Interviewer: How does the starting design sit on its target, the DNA-directed RNA polymerase subunit Rpo11 from Candidatus Thermoplasmatota?

The target sequence is: MTDMGFEVLERERYRIKLRVKNYDNTYLRPLYEELLNDEMVEFAKLYIDHPVLSDPILEVRVREGKPQNAIKRAARRLSNVFQKLLNQLETSLS

The starting design, an 86-residue minibinder, is: MRREEARRILAEARREKAELIAALERAEDDDDDDEAIELELALVAVLFPTIMRLAPYVRDPELQRLVEYLLRRAGRGLRRERRRRR

The predicted pose of the binder on its target:
Amino acid sequence: MTDMGFEVLERERYRIKLRVKNYDNTYLRPLYEELLNDEMVEFAKLYIDHPVLSDPILEVRVREGKPQNAIKRAARRLSNVFQKLLNQLETSLS
Amino acid sequence: MRREEARRILAEARREKAELIAALERAEDDDDDDEAIELELALVAVLFPTIMRLAPYVRDPELQRLVEYLLRRAGRGLRRERRRRR
């Protein structure tokens, strides 16, 4: 079970702002790109407010529904892409 | 050695994924959005490094290109960006 977490900086009906803790740069950027591909996402921002001492901030506003659901969808889409590749790699090892 | 190690890497990832999927089902049953988000991100954090560890074993050229593309995209993380020059 993971204890990786985030700090909710702002929580509104259609917008959420998170500071992502213990992140790895290598997956946050693709996650942000998946959010931008979601038609329910009005905007997404991924940035660092202090260049040395801060964990990144992810901000998401949605047109409808809960912004948390948009983040869950984006993460699941990214996982599915990686899983599909892993399945292909597993087959090539048979 | 080469194929056995790759199979061990895949088996480890499969076990970790199964644990996370079970936890996600519980978080969704409890309607705990924050926990579900954390678990979804943890799932990405298991699968991506697994691809990195398997990259040396990839022989199919189309798969090689896809792996390299995804790793380059991921490697561009949130480093500080230059806004202006001059």

Designer: Structures and outcomes alike are computed, with each effect judged from a model's rating of the interface and nothing measured in a lab. The binder has three helices, and the second makes most of the contacts. Its I37, V44, L47, F48 and I51 follow a largely nonpolar track from the target's F6 and I71, past Y27 and F82, to L86. The outer helices flank the target's long final helix, with binder L10 against E90 and binder L63 against Q88 and L89. Salt bridges include binder R14 to target E90, D34 to R11 and E40 to R76. This design is the first incumbent, the best so far, against which an edit is compared.

Interviewer: The opening round edits the binder with E38→A. What happens?

Designer: It is predicted to be neutral, so the incumbent stays. In the second helix, the glutamate lies against the target's M4, G5 and F6. Alanine still reaches M4 and F6, which suggests the acid group adds little.

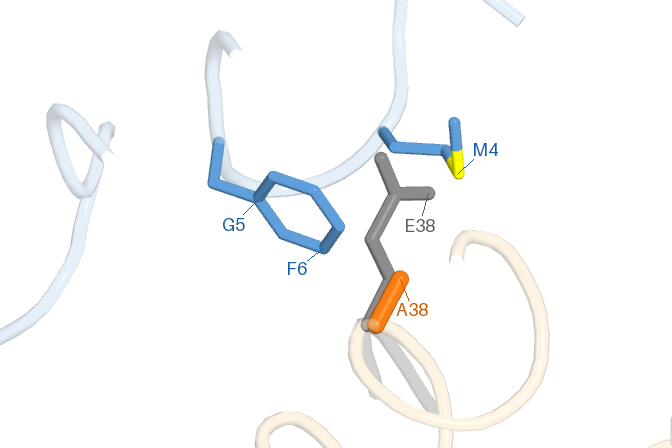
E38→A beside target M4, G5 and F6, with the old side chain gray, the new one orange and target residues blue. In every panel, a dashed line is a polar contact in that particular model; some don't hold up in repeat predictions, and the text doesn't count them.

Interviewer: What about L20→D, A45→F and L54→Q together?

Designer: They are predicted to weaken binding severely. Originally, binder A45 touches target Y27, L54 touches L89, and L20 has no stable partner. The variant cannot be placed reliably, so there are no new contacts to read. Crowding at 45 or polar replacements for two leucines could be responsible.

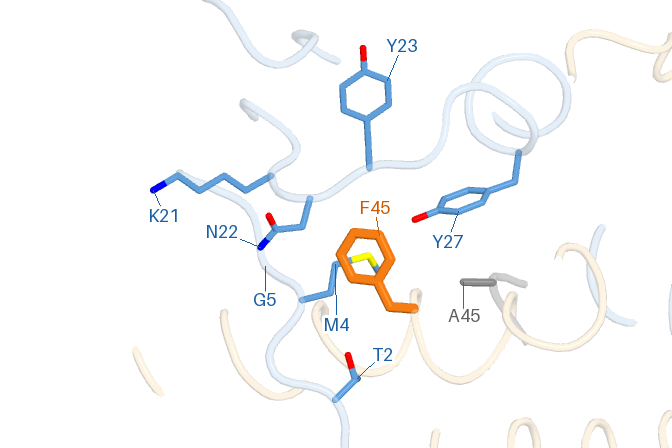
A45→F near target M4, Y23 and Y27, with the variant overlaid on the earlier design's pose.

Interviewer: And I37→M, E40→Y and A45→W, all in the second helix?

Designer: That variant underperforms in silico. Methionine trades target K72 for L18, tyrosine gives up the salt bridge to R76, and tryptophan reaches T2 and Y23 as well as Y27. The binder shifts, and its V44 leaves Y27. Added bulk may displace the helix, though no single edit can be blamed.

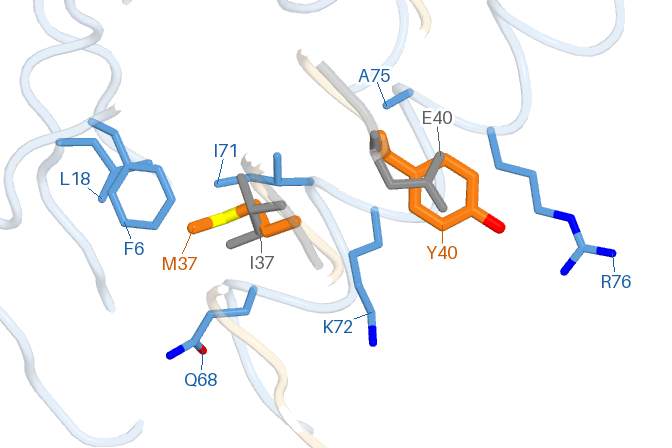
I37→M and E40→Y among target F6, L18, I71, K72 and R76.

Interviewer: How does L43→R fare alone?

Designer: It is expected to reduce affinity sharply. The leucine rests on target S79. Arginine keeps that contact and adds a hydrogen bond, but brings its positive charge close to target R76. Repulsion probably outweighs the new bond.

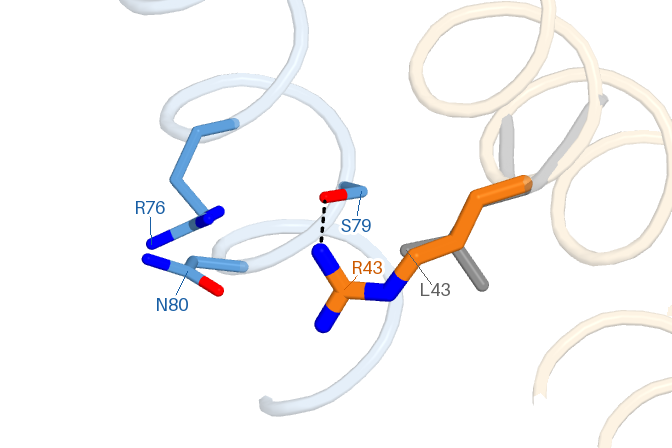
L43→R beside target R76, S79 and N80.

Interviewer: Next come A6→V, L47→M and R59→E.

Designer: The combination is inferior by the score. Valine keeps alanine's contact with target L93, and loop position 59 has no lasting contact either way. Methionine at 47 holds target F82 and L86 but loses S79, while binder T50 and I51 both leave L86. Looser packing there is a plausible cause.

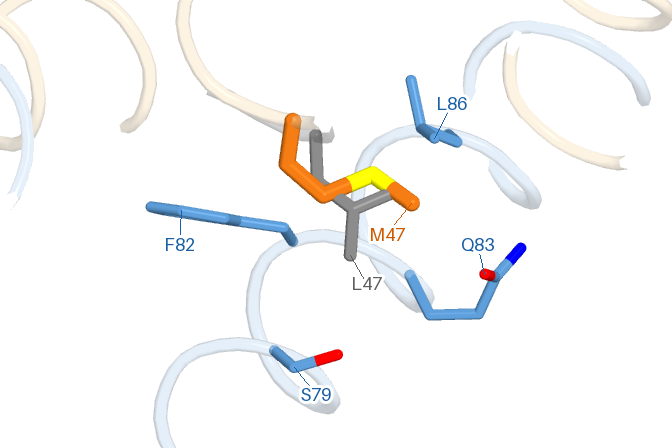
L47→M facing target S79, F82, Q83 and L86.

Interviewer: What do V44→K, V67→I and R80→M do?

Designer: They are predicted to be strongly deleterious. Valine 44 sits among target Y27, A75 and L78. Lysine loses Y27, reaches F82 and hydrogen-bonds to the A75 backbone, but puts a charge in a greasy site, which is likely costly. Isoleucine 67 gains packing on target L85 and L89, and position 80 stays free of stable contacts.

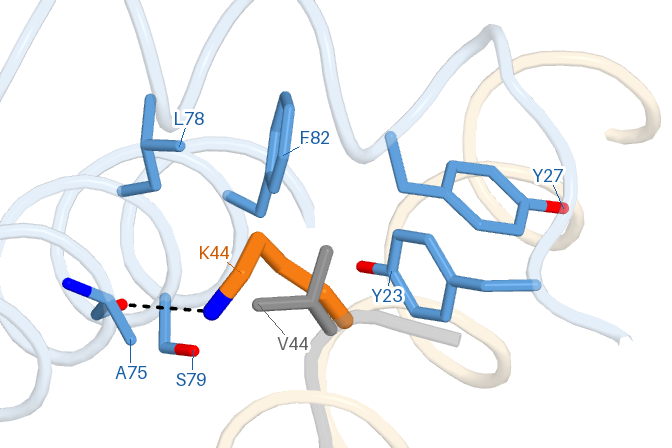
V44→K among target Y27, A75, L78 and F82.

Interviewer: Take K17→L, I51→L and L54→W.

Designer: This set underperforms badly in silico. Leucine 17 cannot make lysine's hydrogen bond to target Q83. Position 51 keeps target F82, L85 and L86, and 54 keeps L89, yet binder L47 and T50 slip off L86. The new shapes may disturb neighbouring packing even while keeping their own partners.

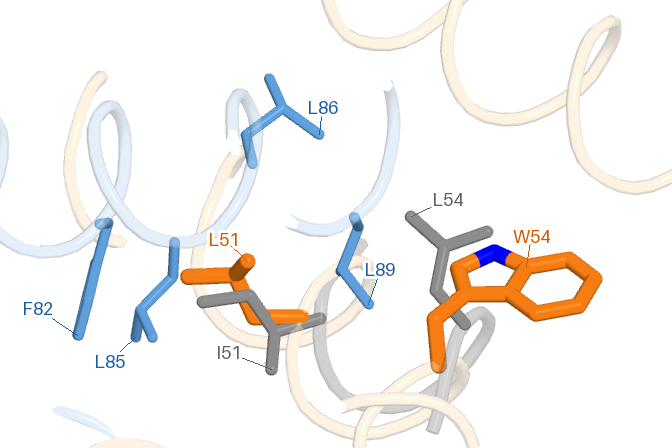
I51→L and L54→W against target F82, L85, L86 and L89.

Interviewer: And L47→R by itself?

Designer: Binding is predicted to weaken greatly. Arginine retains leucine's contacts with target F82 and L86 and forms hydrogen bonds to S79 and Q83, while binder L43 loses S79. Those bonds apparently cannot pay for a charge beside the hydrophobic centre of the interface.

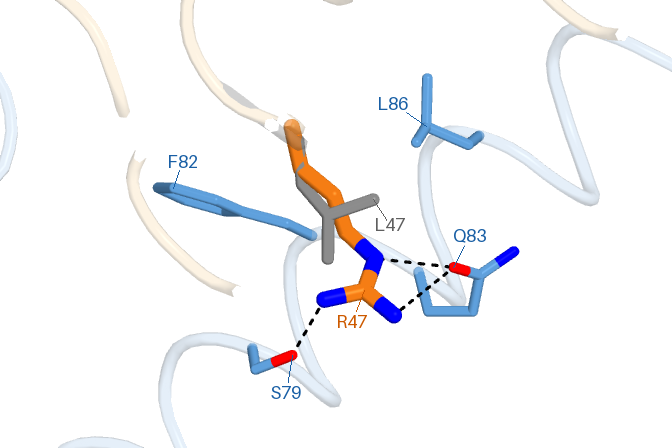
L47→R with target S79, F82, Q83 and L86.

Interviewer: What about L10→F, in the first helix?

Designer: It outperforms the incumbent in silico and takes its place. Leucine touches only target E90, whereas phenylalanine also reaches L86, L89 and L93. The larger ring seems to cover a leucine-rich patch that the shorter side chain leaves open.

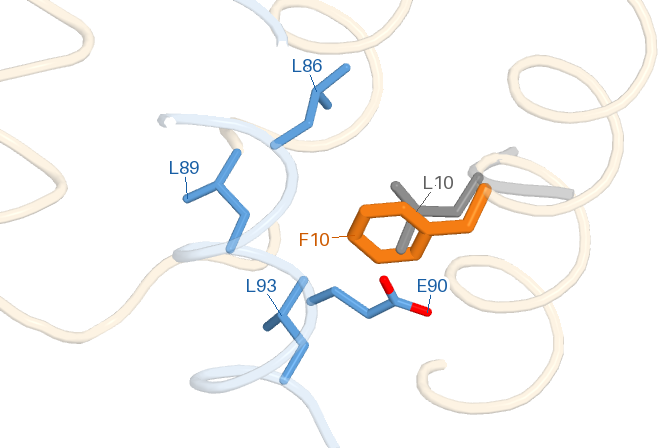
L10→F against target L86, L89, E90 and L93.

Interviewer: With F10 in place, how does the binder's L78→F do?

Designer: The score is essentially unchanged, and the edit is not kept. This loop residue moves from target R29 to L46, I48 and P56. The new nonpolar contacts bring no evident gain, perhaps because the loop is peripheral.

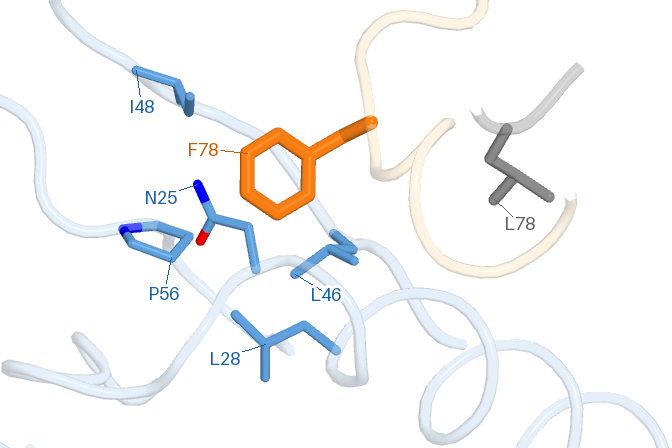
L78→F near target L46, I48 and P56, with the old binder overlaid on the new pose.

Interviewer: And F48→Y?

Designer: That is also predicted to be neutral, leaving the incumbent in place. The ring stays on target F82 and exchanges T26 for Y27. Either aromatic seems to suit this spot in the second helix.

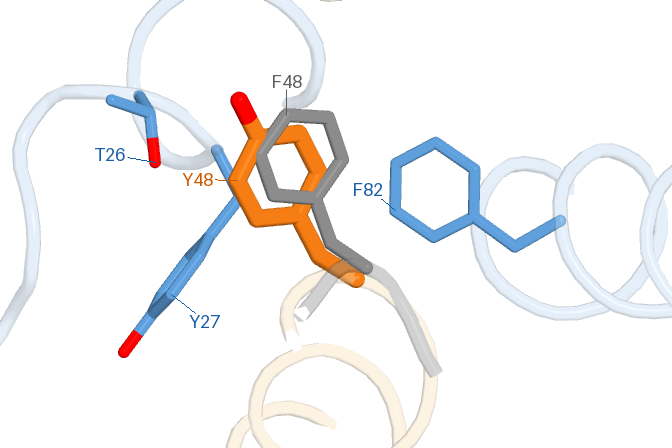
F48→Y beside target T26, Y27 and F82.

Interviewer: The next round combines K17→M, L63→Q and L78→V.

Designer: Together they are expected to reduce affinity. Methionine loses the hydrogen bond to target Q83, and valine loses R29. Glutamine 63, in the third helix, gives up packing on target Q88 and L89 for a hydrogen bond to S92. Binder L47 and T50 also leave L86, so the cost may be shared.

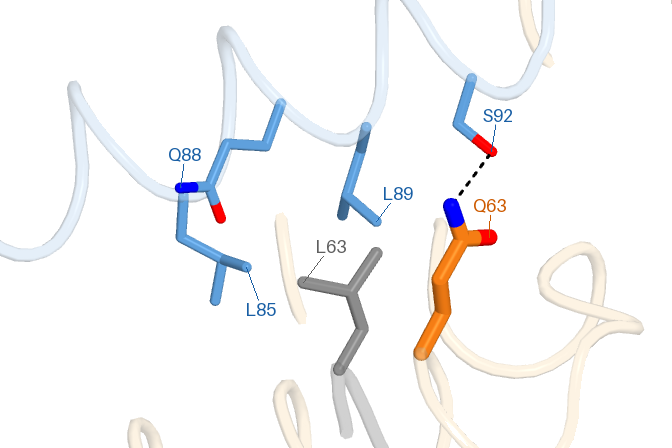
L63→Q near target L85, Q88, L89 and S92.

Interviewer: What does R14→K change?

Designer: Predicted binding stays about level, and the incumbent keeps its arginine. Lysine makes the same salt bridge to target E90, so either positive side chain appears to serve.

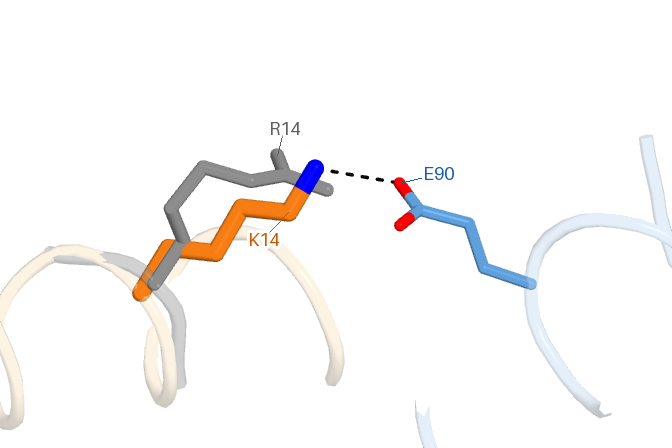
R14→K opposite target E90.

Interviewer: How about L63→W?

Designer: Tryptophan is inferior by the score. It keeps target L89 but loses leucine's contact with Q88, although binder V58 gains L93. Along with the glutamine variant, this suggests that leucine's particular shape suits the site.

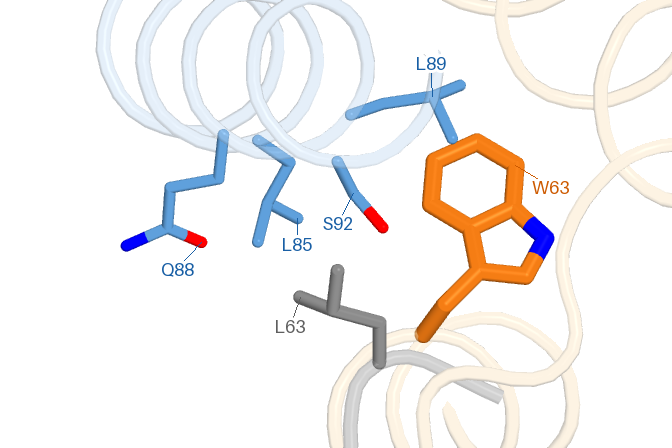
L63→W beside target L85, Q88, L89 and S92.

Interviewer: Now D34→T, L54→Y and D60→Q?

Designer: They are predicted to be deleterious. Threonine stays on target F6 but loses the salt bridge to R11, and tyrosine moves from L89 to L93. Glutamine turns a glancing contact with target S92 into a hydrogen bond. Binder K17 loses its bond to Q83 and D33 its bridge to K66, so weaker polar anchoring may contribute.

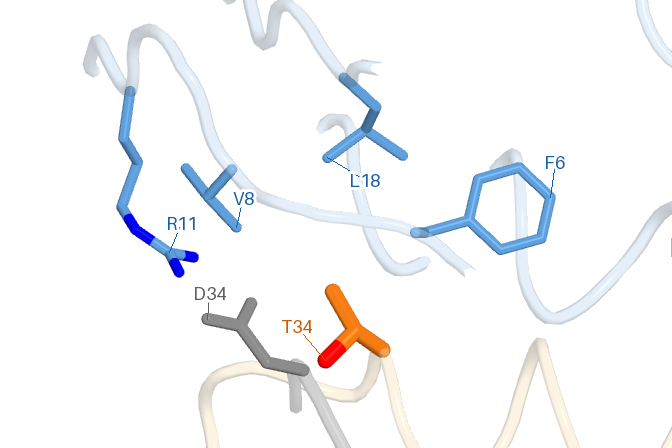
D34→T near target F6, V8, R11 and L18.

Interviewer: What follows from F10→K, T50→S and R73→E?

Designer: A large drop in affinity is expected. Lysine gains a salt bridge to target E90 but abandons L86, L89 and L93, and the pose shifts. Serine still touches L86. Position 73, without a stable partner in the incumbent, now only grazes target R29. Losing the ring is a likely cause, given its earlier benefit alone.

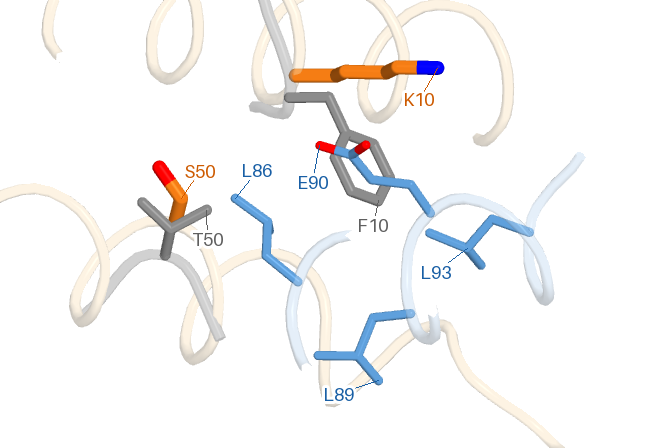
F10→K and T50→S by target L86, L89, E90 and L93.

Interviewer: And D33→S, T50→M and A74→Q?

Designer: That variant is far inferior by the score. Serine loses aspartate's salt bridges to target K66 and K72, methionine loses L86, and glutamine keeps alanine's contact with T26. The binder shifts and its D32 picks up target K66, which seems too little to compensate.

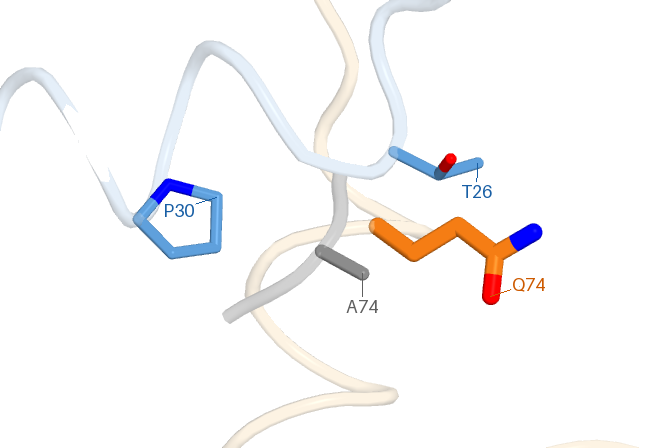
A74→Q beside target T26 and P30.

Interviewer: What about the binder's E35→R, L41→F and L66→K?

Designer: These are predicted to strengthen binding, and all three enter the incumbent. Leucine 41 only brushes target M4 and L31, while phenylalanine nestles among V20, Y23, L31 and I71. Lysine 66 preserves the packing on target L85 and adds a hydrogen bond to Q88. Position 35 has no stable contact before or after. Filling the pocket and adding the bond could both help, but neither is tested alone.

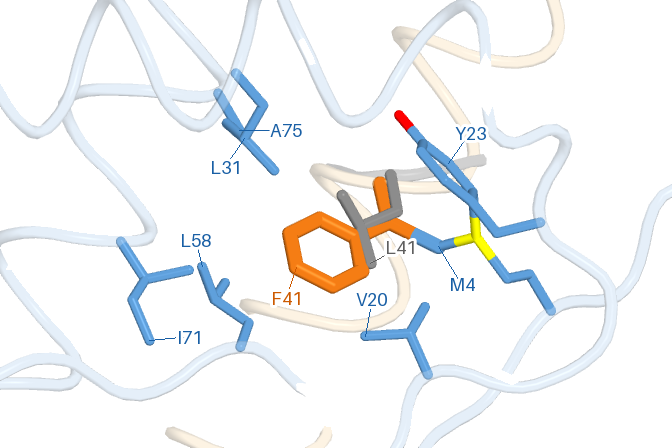
L41→F among target V20, Y23, L31 and I71.

Interviewer: On that background, how do L24→I, V44→L and L47→R fare?

Designer: They underperform in silico. Position 24 skims target R76 either way. Leucine 44 keeps valine's partners and adds target S79. Arginine 47 holds F82 and L86 but trades S79 for a hydrogen bond to Q83, and binder E40 loses packing on R76. The arginine is the main suspect, since it also fares poorly alone.

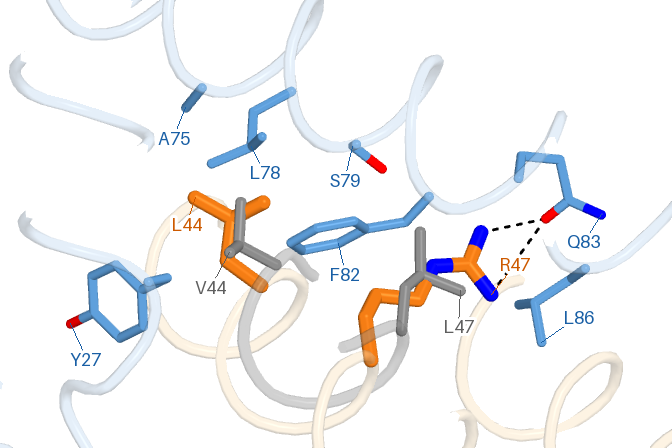
V44→L and L47→R along target Y27, S79, F82, Q83 and L86.

Interviewer: Which design comes out best overall?

Designer: The one carrying L10→F, E35→R, L41→F and L66→K. It is far superior to the start by the score, and its interface is predicted with confidence.

Its sequence is: MRREEARRIFAEARREKAELIAALERAEDDDDDDRAIELEFALVAVLFPTIMRLAPYVRDPELQRKVEYLLRRAGRGLRRERRRRR

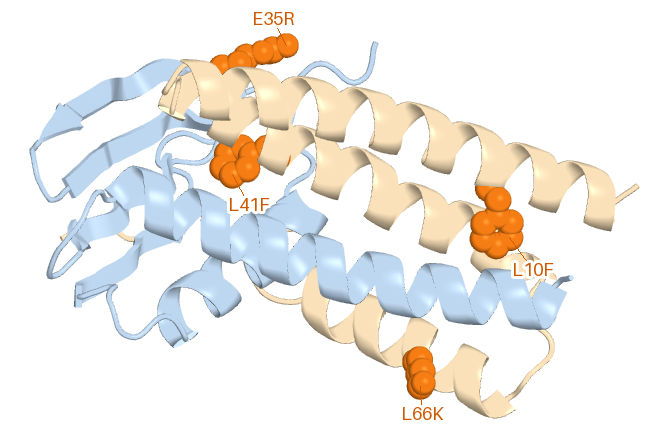
The final complex, with the target pale blue, the binder pale orange and side chains that differ from the start as orange spheres.

Interviewer: So what does this target want from a binder?

Designer: The predictions favor a well-fitted hydrophobic core, with binder V44, L47, F48 and I51 gathered around target F82 and the neighbouring Y27 and L86. Phenylalanine at 10, covering target L86, L89 and L93, has the clearest support. Phenylalanine at 41 in the pocket by Y23 and L31, and lysine at 66 beside Q88, are favored as part of a group. Leucine suits 63, and either phenylalanine or tyrosine suits 48.

Around that core, the predictions favor complementary charges: arginine or lysine at 14 for target E90 and, less certainly, acids at 33, 34 and 40 for the target's K66, K72, R11 and R76. Combined edits also argue tentatively for keeping a small residue at 45, lysine at 17, threonine at 50 and leucine at 54. Positions 38 and 78 tolerate the single edits tried.

The things to avoid are arginine at 43 near target R76, positive charge in the core at 47 and probably 44, and tryptophan at 63. A new hydrogen bond is no guarantee of a predicted gain when it brings a charge into nonpolar packing or next to a like charge.